# Side-chain preferences of a minibinder against methylated-DNA--[protein]-cysteine S-methyltransferase

## The binding surface

The binder covered a largely nonpolar surface formed by a helix, the N-terminal strands and adjoining loops of its target, methylated-DNA--[protein]-cysteine S-methyltransferase from the Terrabacteria group. All structures and binding effects described here were computed rather than measured, and may be mistaken.

Target sequence: MRISLFSTPPGWIATAWSRIGLQALALPQPGPGEAMAALARELNKCLSNLPEPSFPQSPAAALEEEVLRYFAGEKVAFSTIIDFSGYTPFQKRVLELVRSIPAGEVRTYGQVALQAGLPKGARAVGGVMRANRTPLVIPCHRVLAAGGKLGGFGGGLDMKRYLLKLEGYNPENTQNA

Starting minibinder, 71 residues: SLDQLFKELVAAQSLEELAAAAKGYRREWRKFAKEYKKKGKHSGKEERKFQTAQLYNHILKDLFEWLASQQ

Modelled complex:
């Protein structure tokens, strides 16, 4: 496993990599210590068997460049290869569907569930969003509750609002129930 | 203790502070891991605590190697 940290305008991001690809990403935190703790929480969602043999340079620099452009306001489609190890086939399917949601667009949990072939599966999609180890690259913040409500977010609702606003979606403009 | 050193690690506001806290945590982890193995039998809470501390040590080992490469 390889680790990297970098600073962004909203805070420190930490990433963890296997030979396959990105294993985990910690959303921005106030300091590098907090980013490492957040990264550990993401990795703890799946404790697959661990230290890999050494491998070539991690693609962390390429992801860092894409992330910095994203926080500068560009609509970035992250090219990063994700390590899906430890996800169920259903979890992987949902995460791939969510990855296809463009910046500036949103879906409801129910819409994602329908697209995944489980029309009554909104709650199951919510579980997959909580299991997502690689937020931002898989944009679980673009999945909302019905009626324009944010729903949950592992990085906290202030971060969810921030990311949506950066992408040109203002959750405060949605009608409250 | 590992708990105290973990709090110091989380509080780090620079890469230099993080590197120093990581070094201390990993040193204390080695002591903790030796005592854990000596005991031989553990509750579920003790096992979870060990697994969590082991994950942090692994992450911090790789972080230390990454920091050394940034020099």

Binder helix 3 lay against Met36, Ala40, Leu43 and Asn44 of the target helix and against the strand from Ile3 to Leu5. Binder helix 2 met target Trp12, Pro32 and Met36, while helix 1 and the following loop made backbone hydrogen bonds to target Glu34 and Gly33. Each variant was made from, and compared with, the best design at that point, termed the parent.

## The nonpolar patch around target Met36

Binding was evaluated for I59T, which was predicted to hurt it. Binder Ile59, in helix 3, had nestled among target Ile3, Met36, Ala40 and Leu43, whereas threonine only grazed them. The smaller, more polar side chain probably left this hydrophobic site underfilled, and a new contact between binder Asp62 and target Arg2 did not compensate. The starting design remained the parent.

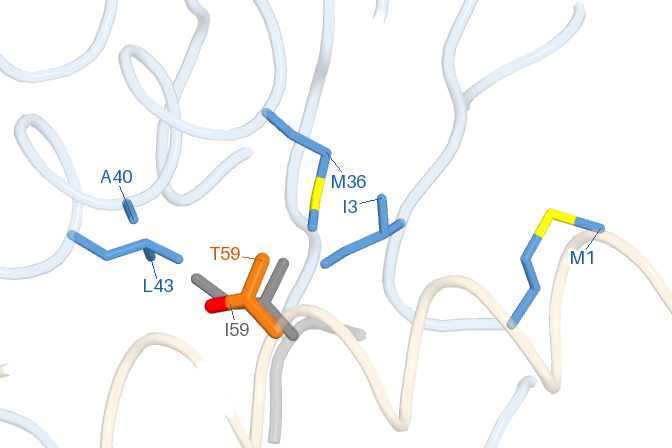
I59T among target Met1, Ile3, Met36, Ala40 and Leu43, with the old side chain in gray, the new one in orange and target residues in blue. Here and below, any dashes link polar atoms that lie close in one sampled model; the text goes by what most predictions agree on, which may be fewer bonds.

L15W/I59N greatly weakened predicted binding. In the parent, binder Leu15 rested against target Trp12 and Ile59 bridged the target's strand and helix, but the variant could not be placed reliably on the target. Burying an amide at position 59 would plausibly be costly, in keeping with the threonine result, although the bulky tryptophan may also have contributed.

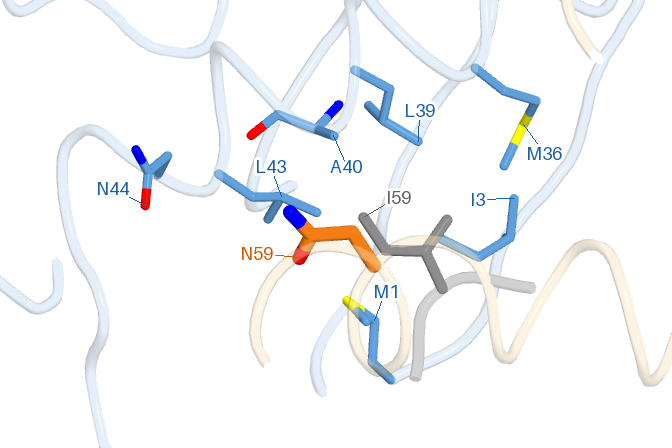
I59N, with the variant superimposed on the parent's pose, beside target Met1, Ile3, Met36, Leu39, Ala40, Leu43 and Asn44.

After L18S, modelled binding of the target deteriorated sharply. Binder Leu18, in helix 2, had covered target Pro32 and Met36; serine lost the methionine and only skimmed Pro32 and Gly33. As this was the sole mutation, the loss could be assigned to position 18, where a short hydroxyl side chain presumably could not shield the nonpolar start of the target helix.

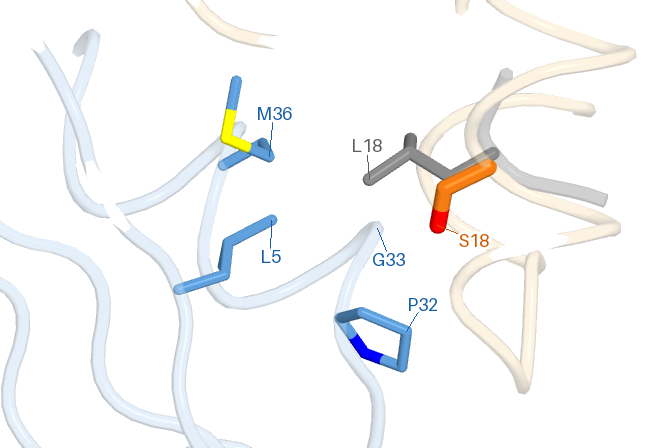
L18S beside target Leu5, Pro32, Gly33 and Met36.

## The rim and flanking positions

For mutant T52K/S69E, computed target binding was enhanced. Binder Ser69, near the end of helix 3, had no stable partner, whereas glutamate formed a salt bridge with target Arg2. Binder Glu65 also gained a hydrogen bond to target Ser54. Position 52 made no lasting contact as threonine or lysine, so the new charge pair was the likelier explanation, although the mutations were not separated. This variant became the parent.

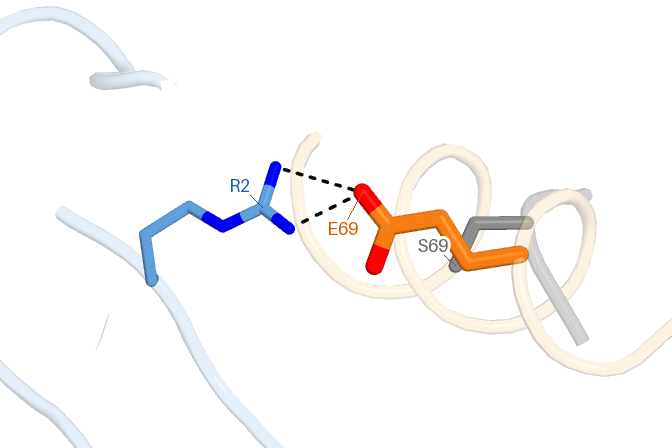
S69E shown with target Arg2.

The L15Y/E69Q variant was assessed next, and its predicted binding was weaker than the parent's. Tyrosine at binder position 15 still lay against target Trp12, but neutral Gln69 gave up the salt bridge and scarcely reached target Arg2. Binder Phe6 and Lys52 gained contacts with target Ala37 and Asn44, respectively, while Ile59 lost target Met36. Removal of the charge offered a plausible cause, though a cost from tyrosine could not be excluded.

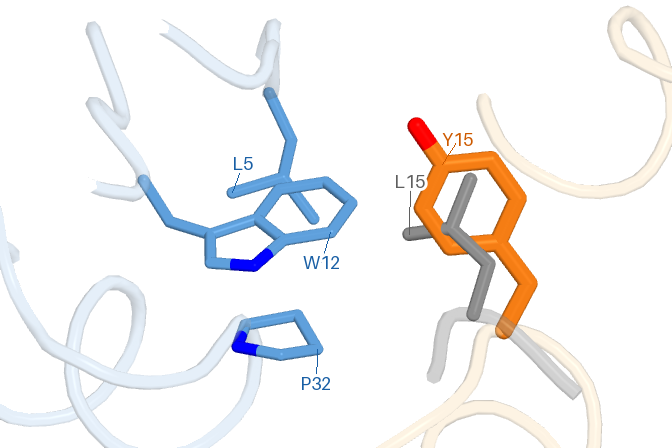
L15Y beside target Leu5, Trp12 and Pro32.

L5A yielded a binder expected to grip the target about as firmly as the parent. Neither leucine nor alanine at this position in binder helix 1 engaged the target consistently, so shortening the side chain removed no interface packing. The mutation was not retained.

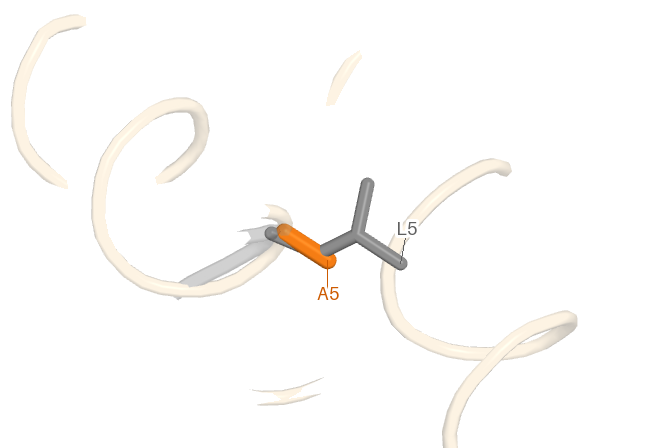
L5A in the binder, with no target residue near enough to be drawn.

Binding was evaluated for V10Y/Y56W, which impaired it in the prediction. Binder Tyr10 contacted target Glu34 and Ala37 but lacked the backbone hydrogen bond that Val10 had made with Glu34. Binder Trp56 spread from target Ala40 onto Met36 and Ala37, while Ile59 lost its contact with Met36. The larger rings thus reached more of the target helix, but may have disturbed the close seating of the binder backbone.

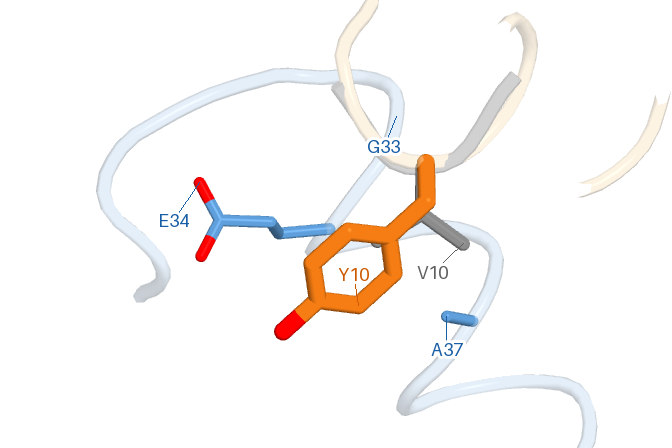
V10Y beside target Gly33, Glu34 and Ala37.

L15P/W66T weakened modelled binding. The indole of binder Trp66 had lain across target Ile3, Ser4 and Leu5, and threonine exchanged this packing for a hydrogen bond to the Ile3 backbone. Binder Pro15 still met target Trp12, and binder Leu9 gained contact with target Met36. Reduced coverage of the strand, the backbone constraints of proline in helix 2, or both could have accounted for the result.

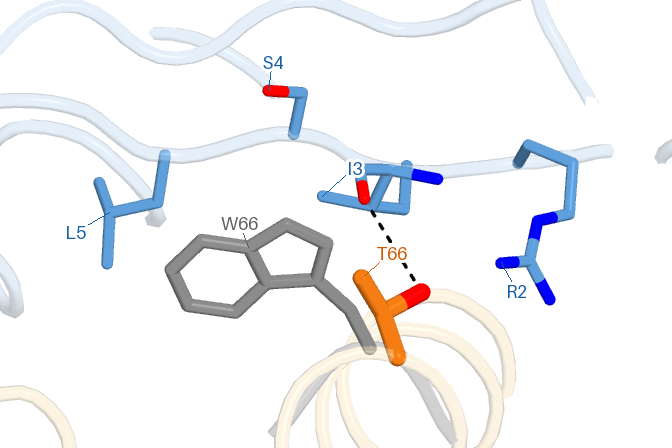
W66T alongside target Arg2, Ile3, Ser4 and Leu5.

Following S14T/F64L, predicted binding of the target improved. Binder loop residue 14 only brushed target Pro32 as either serine or threonine, and position 64 in helix 3 had no persistent target contact before or after. The contacts did not explain the gain. Binder Ile59 again lost target Met36, which suggested that this particular contact was dispensable. Both mutations were carried forward.

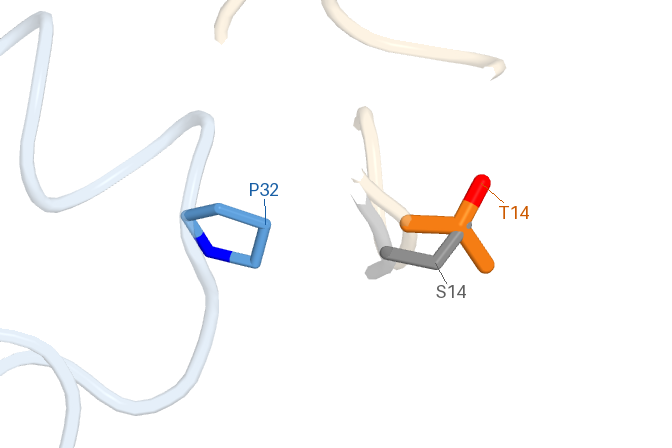
S14T shown with target Pro32.

## Helix 3 along the target's strand and helix

In mutant D62F/W66Y, computed target binding was essentially preserved. Binder Phe62 kept the contacts of aspartate with target Met1 and Ile3 and added Pro53. Binder Tyr66 covered the same stretch of strand as tryptophan and formed a hydrogen bond to the backbone of target Leu5. These additions brought no net advantage, and the parent was kept.

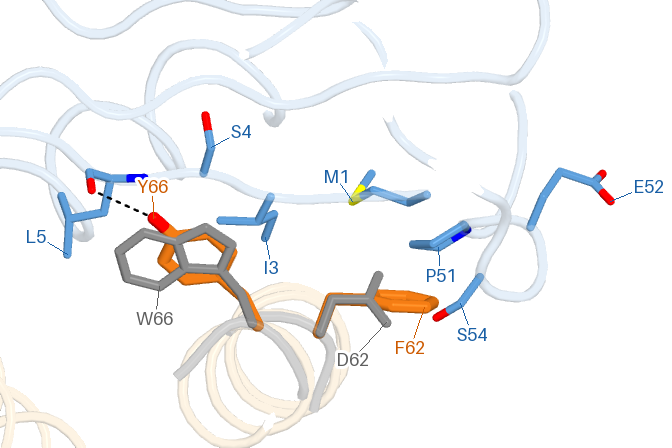
D62F/W66Y with target Met1, Ile3, Ser4, Leu5, Pro51, Glu52 and Ser54.

When the Y56M variant was assessed, its predicted binding was stronger than that of the parent. Binder Tyr56 had pressed against target Ala40, whereas methionine made only glancing contact with it, so added packing was not the explanation. A slimmer, flexible side chain may have fitted more easily against the target helix, a reading compatible with the poorer result for the variant containing Trp56. Y56M was incorporated into the parent.

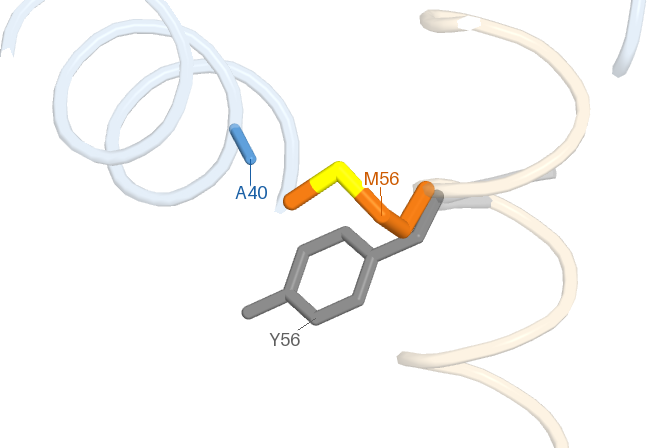
Y56M shown with target Ala40.

A12V/W66L gave a binder predicted to hold the target about as firmly as this new parent. In the binder loop, Val12 lost the backbone hydrogen bond of alanine to target Gly33 and lay loosely against Gly31, Pro32 and Gly33. Binder Leu66 retained target Ile3 and Ser4 but not Leu5, while Asp62 traded its contact with target Met1 for a hydrogen bond to Ser54. Partial nonpolar coverage of the strand appeared sufficient in this combination, which was not adopted.

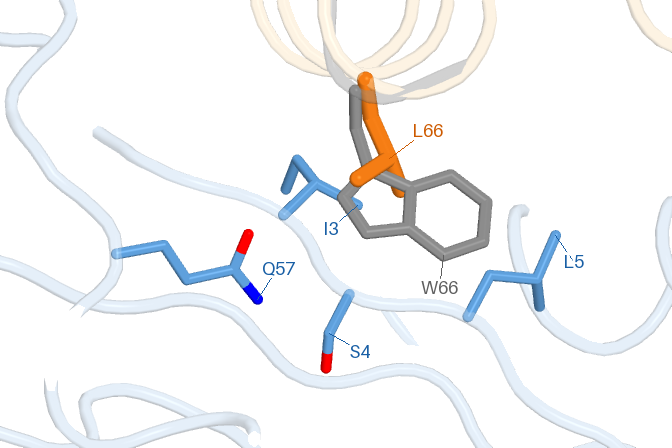
W66L beside target Ile3, Ser4, Leu5 and Gln57.

## Helix 1 and the end of helix 3

Binding was evaluated for F6Y, which was predicted neither to help nor to hurt. Binder Phe6 had rested on target Ala37, and tyrosine touched it only lightly, while binder Gln54 gained a contact with target Leu50. The exact fit against Ala37 seemed to matter little, and phenylalanine was kept.

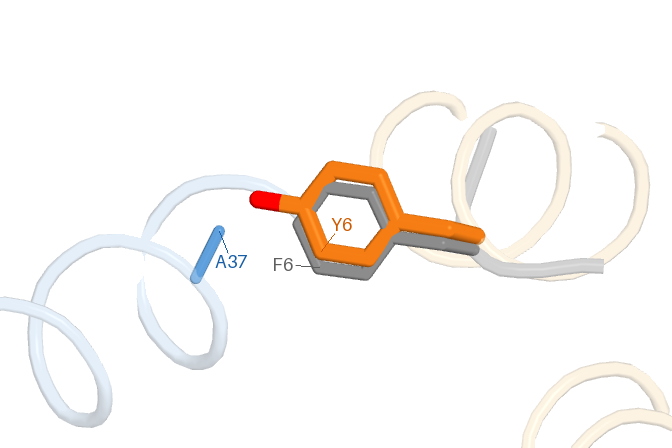
F6Y shown with target Ala37.

E65N had no appreciable effect on computed binding. The shorter, neutral asparagine lost the hydrogen bond from binder Glu65 to target Ser54, and binder Leu55 picked up target Pro51. Exposed hydrogen bonds compete with water and often contribute little, which may have been the case here. The parent was unchanged.

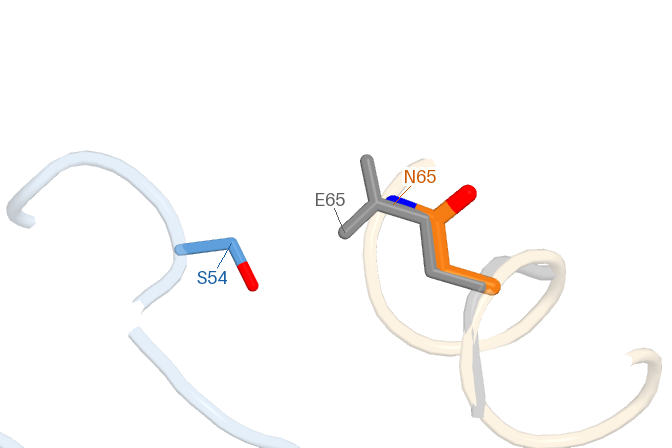
E65N shown with target Ser54.

After W66F, modelled binding of the target remained comparable. Like tryptophan, binder Phe66 spanned target Ile3, Ser4 and Leu5, and binder Leu55 again gained target Pro51. A single aromatic ring apparently covered the strand adequately without the indole nitrogen, but it did not displace Trp66 from the parent.

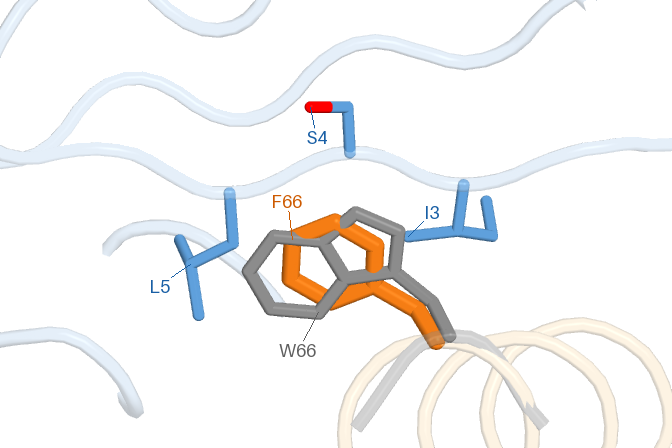
W66F alongside target Ile3, Ser4 and Leu5.

For mutant V10K/Q51E, predicted target binding was maintained. Unlike tyrosine earlier, binder Lys10 kept the backbone hydrogen bond to target Glu34 as well as the packing against it. It also reached target Ala37 but brought a positive charge near target Arg41, effects that may have offset each other. Binder position 51 had no steady partner as glutamine or glutamate, and neither mutation was retained.

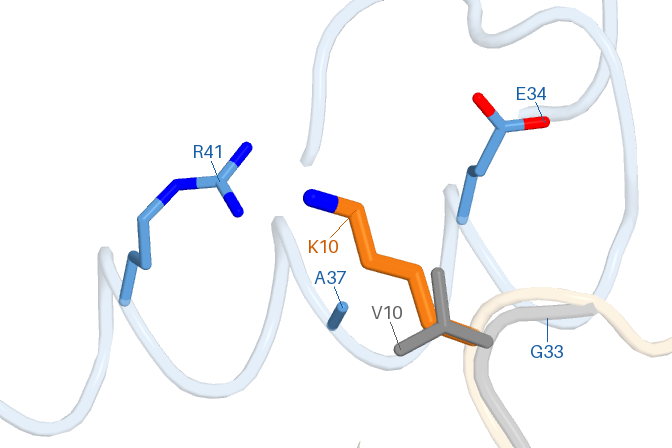
V10K beside target Gly33, Glu34, Ala37 and Arg41.

The E65Y variant was also assessed, and its computed binding was on par with the parent's. Binder Tyr65 lost the hydrogen bond to target Ser54 and found no lasting contact in its place. Together with E65N, this suggested that the bond was not essential, although glutamate stayed in the parent.

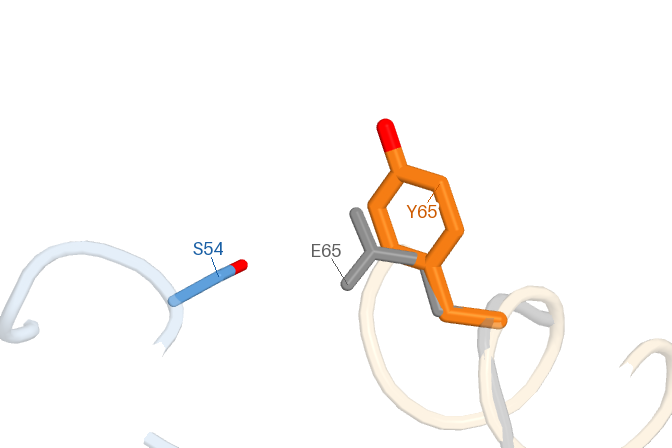
E65Y shown with target Ser54.

W29F/W66Y produced a binder whose expected grip on the target roughly matched the parent's. Position 29 in binder helix 2 had no regular target contact with either ring. Binder Tyr66 once more kept the strand packing and added a hydrogen bond to the target Leu5 backbone, while Asp62 lost contact with target Met1. As before, the extra bond came with no net gain, and the variant was set aside.

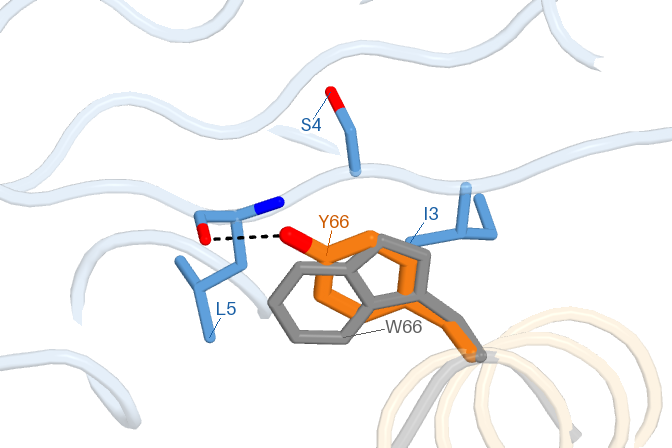
W66Y alongside target Ile3, Ser4 and Leu5.

## The complete interface

The best design overall carried S14T/T52K/Y56M/F64L/S69E. Its predicted binding was far better than that of the starting design, and its interface was modelled with confidence.

Final sequence: SLDQLFKELVAAQTLEELAAAAKGYRREWRKFAKEYKKKGKHSGKEERKFQKAQLMNHILKDLLEWLAEQQ

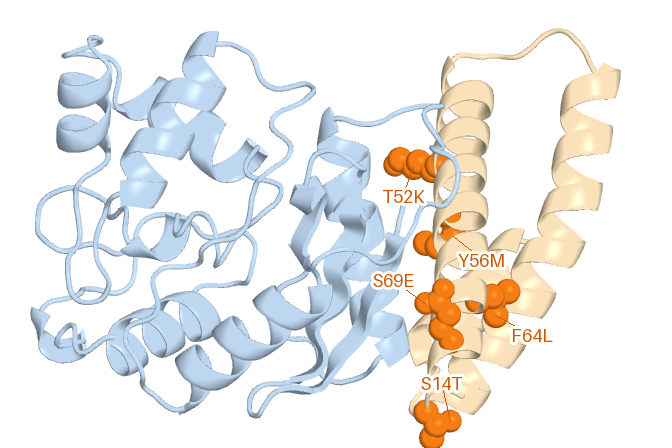
The whole final complex, with the target in pale blue, the binder in pale orange and side chains that differ from the start as orange spheres.

The predictions favored a hydrophobic center, with binder Leu18 against target Pro32 and Met36, and binder Ile59 against target Ala40 and Leu43. Binder Leu55 and Leu63 extended this patch but were never varied. Leu15 remained the safest partner for target Trp12, although its replacements were always accompanied by another mutation. Along the target strand, the favored arrangement was glutamate at binder position 69, opposite Arg2, and a sizeable hydrophobic side chain at position 66, where tryptophan, phenylalanine, tyrosine and leucine all appeared acceptable. Opposite target Ala40, methionine was preferred to tyrosine at binder position 56. Thr14 and Leu64 were favored as a pair, for reasons the contacts did not reveal.

Binder positions 5, 6 and 65 tolerated the mutations tried, and additional contacts did not reliably improve predicted binding. On the less direct evidence of paired mutations, the predictions argued against neutralizing Glu69, placing threonine at position 66, or enlarging positions 10 and 56 together. Most clearly, they disfavored small polar side chains at binder positions 18 and 59.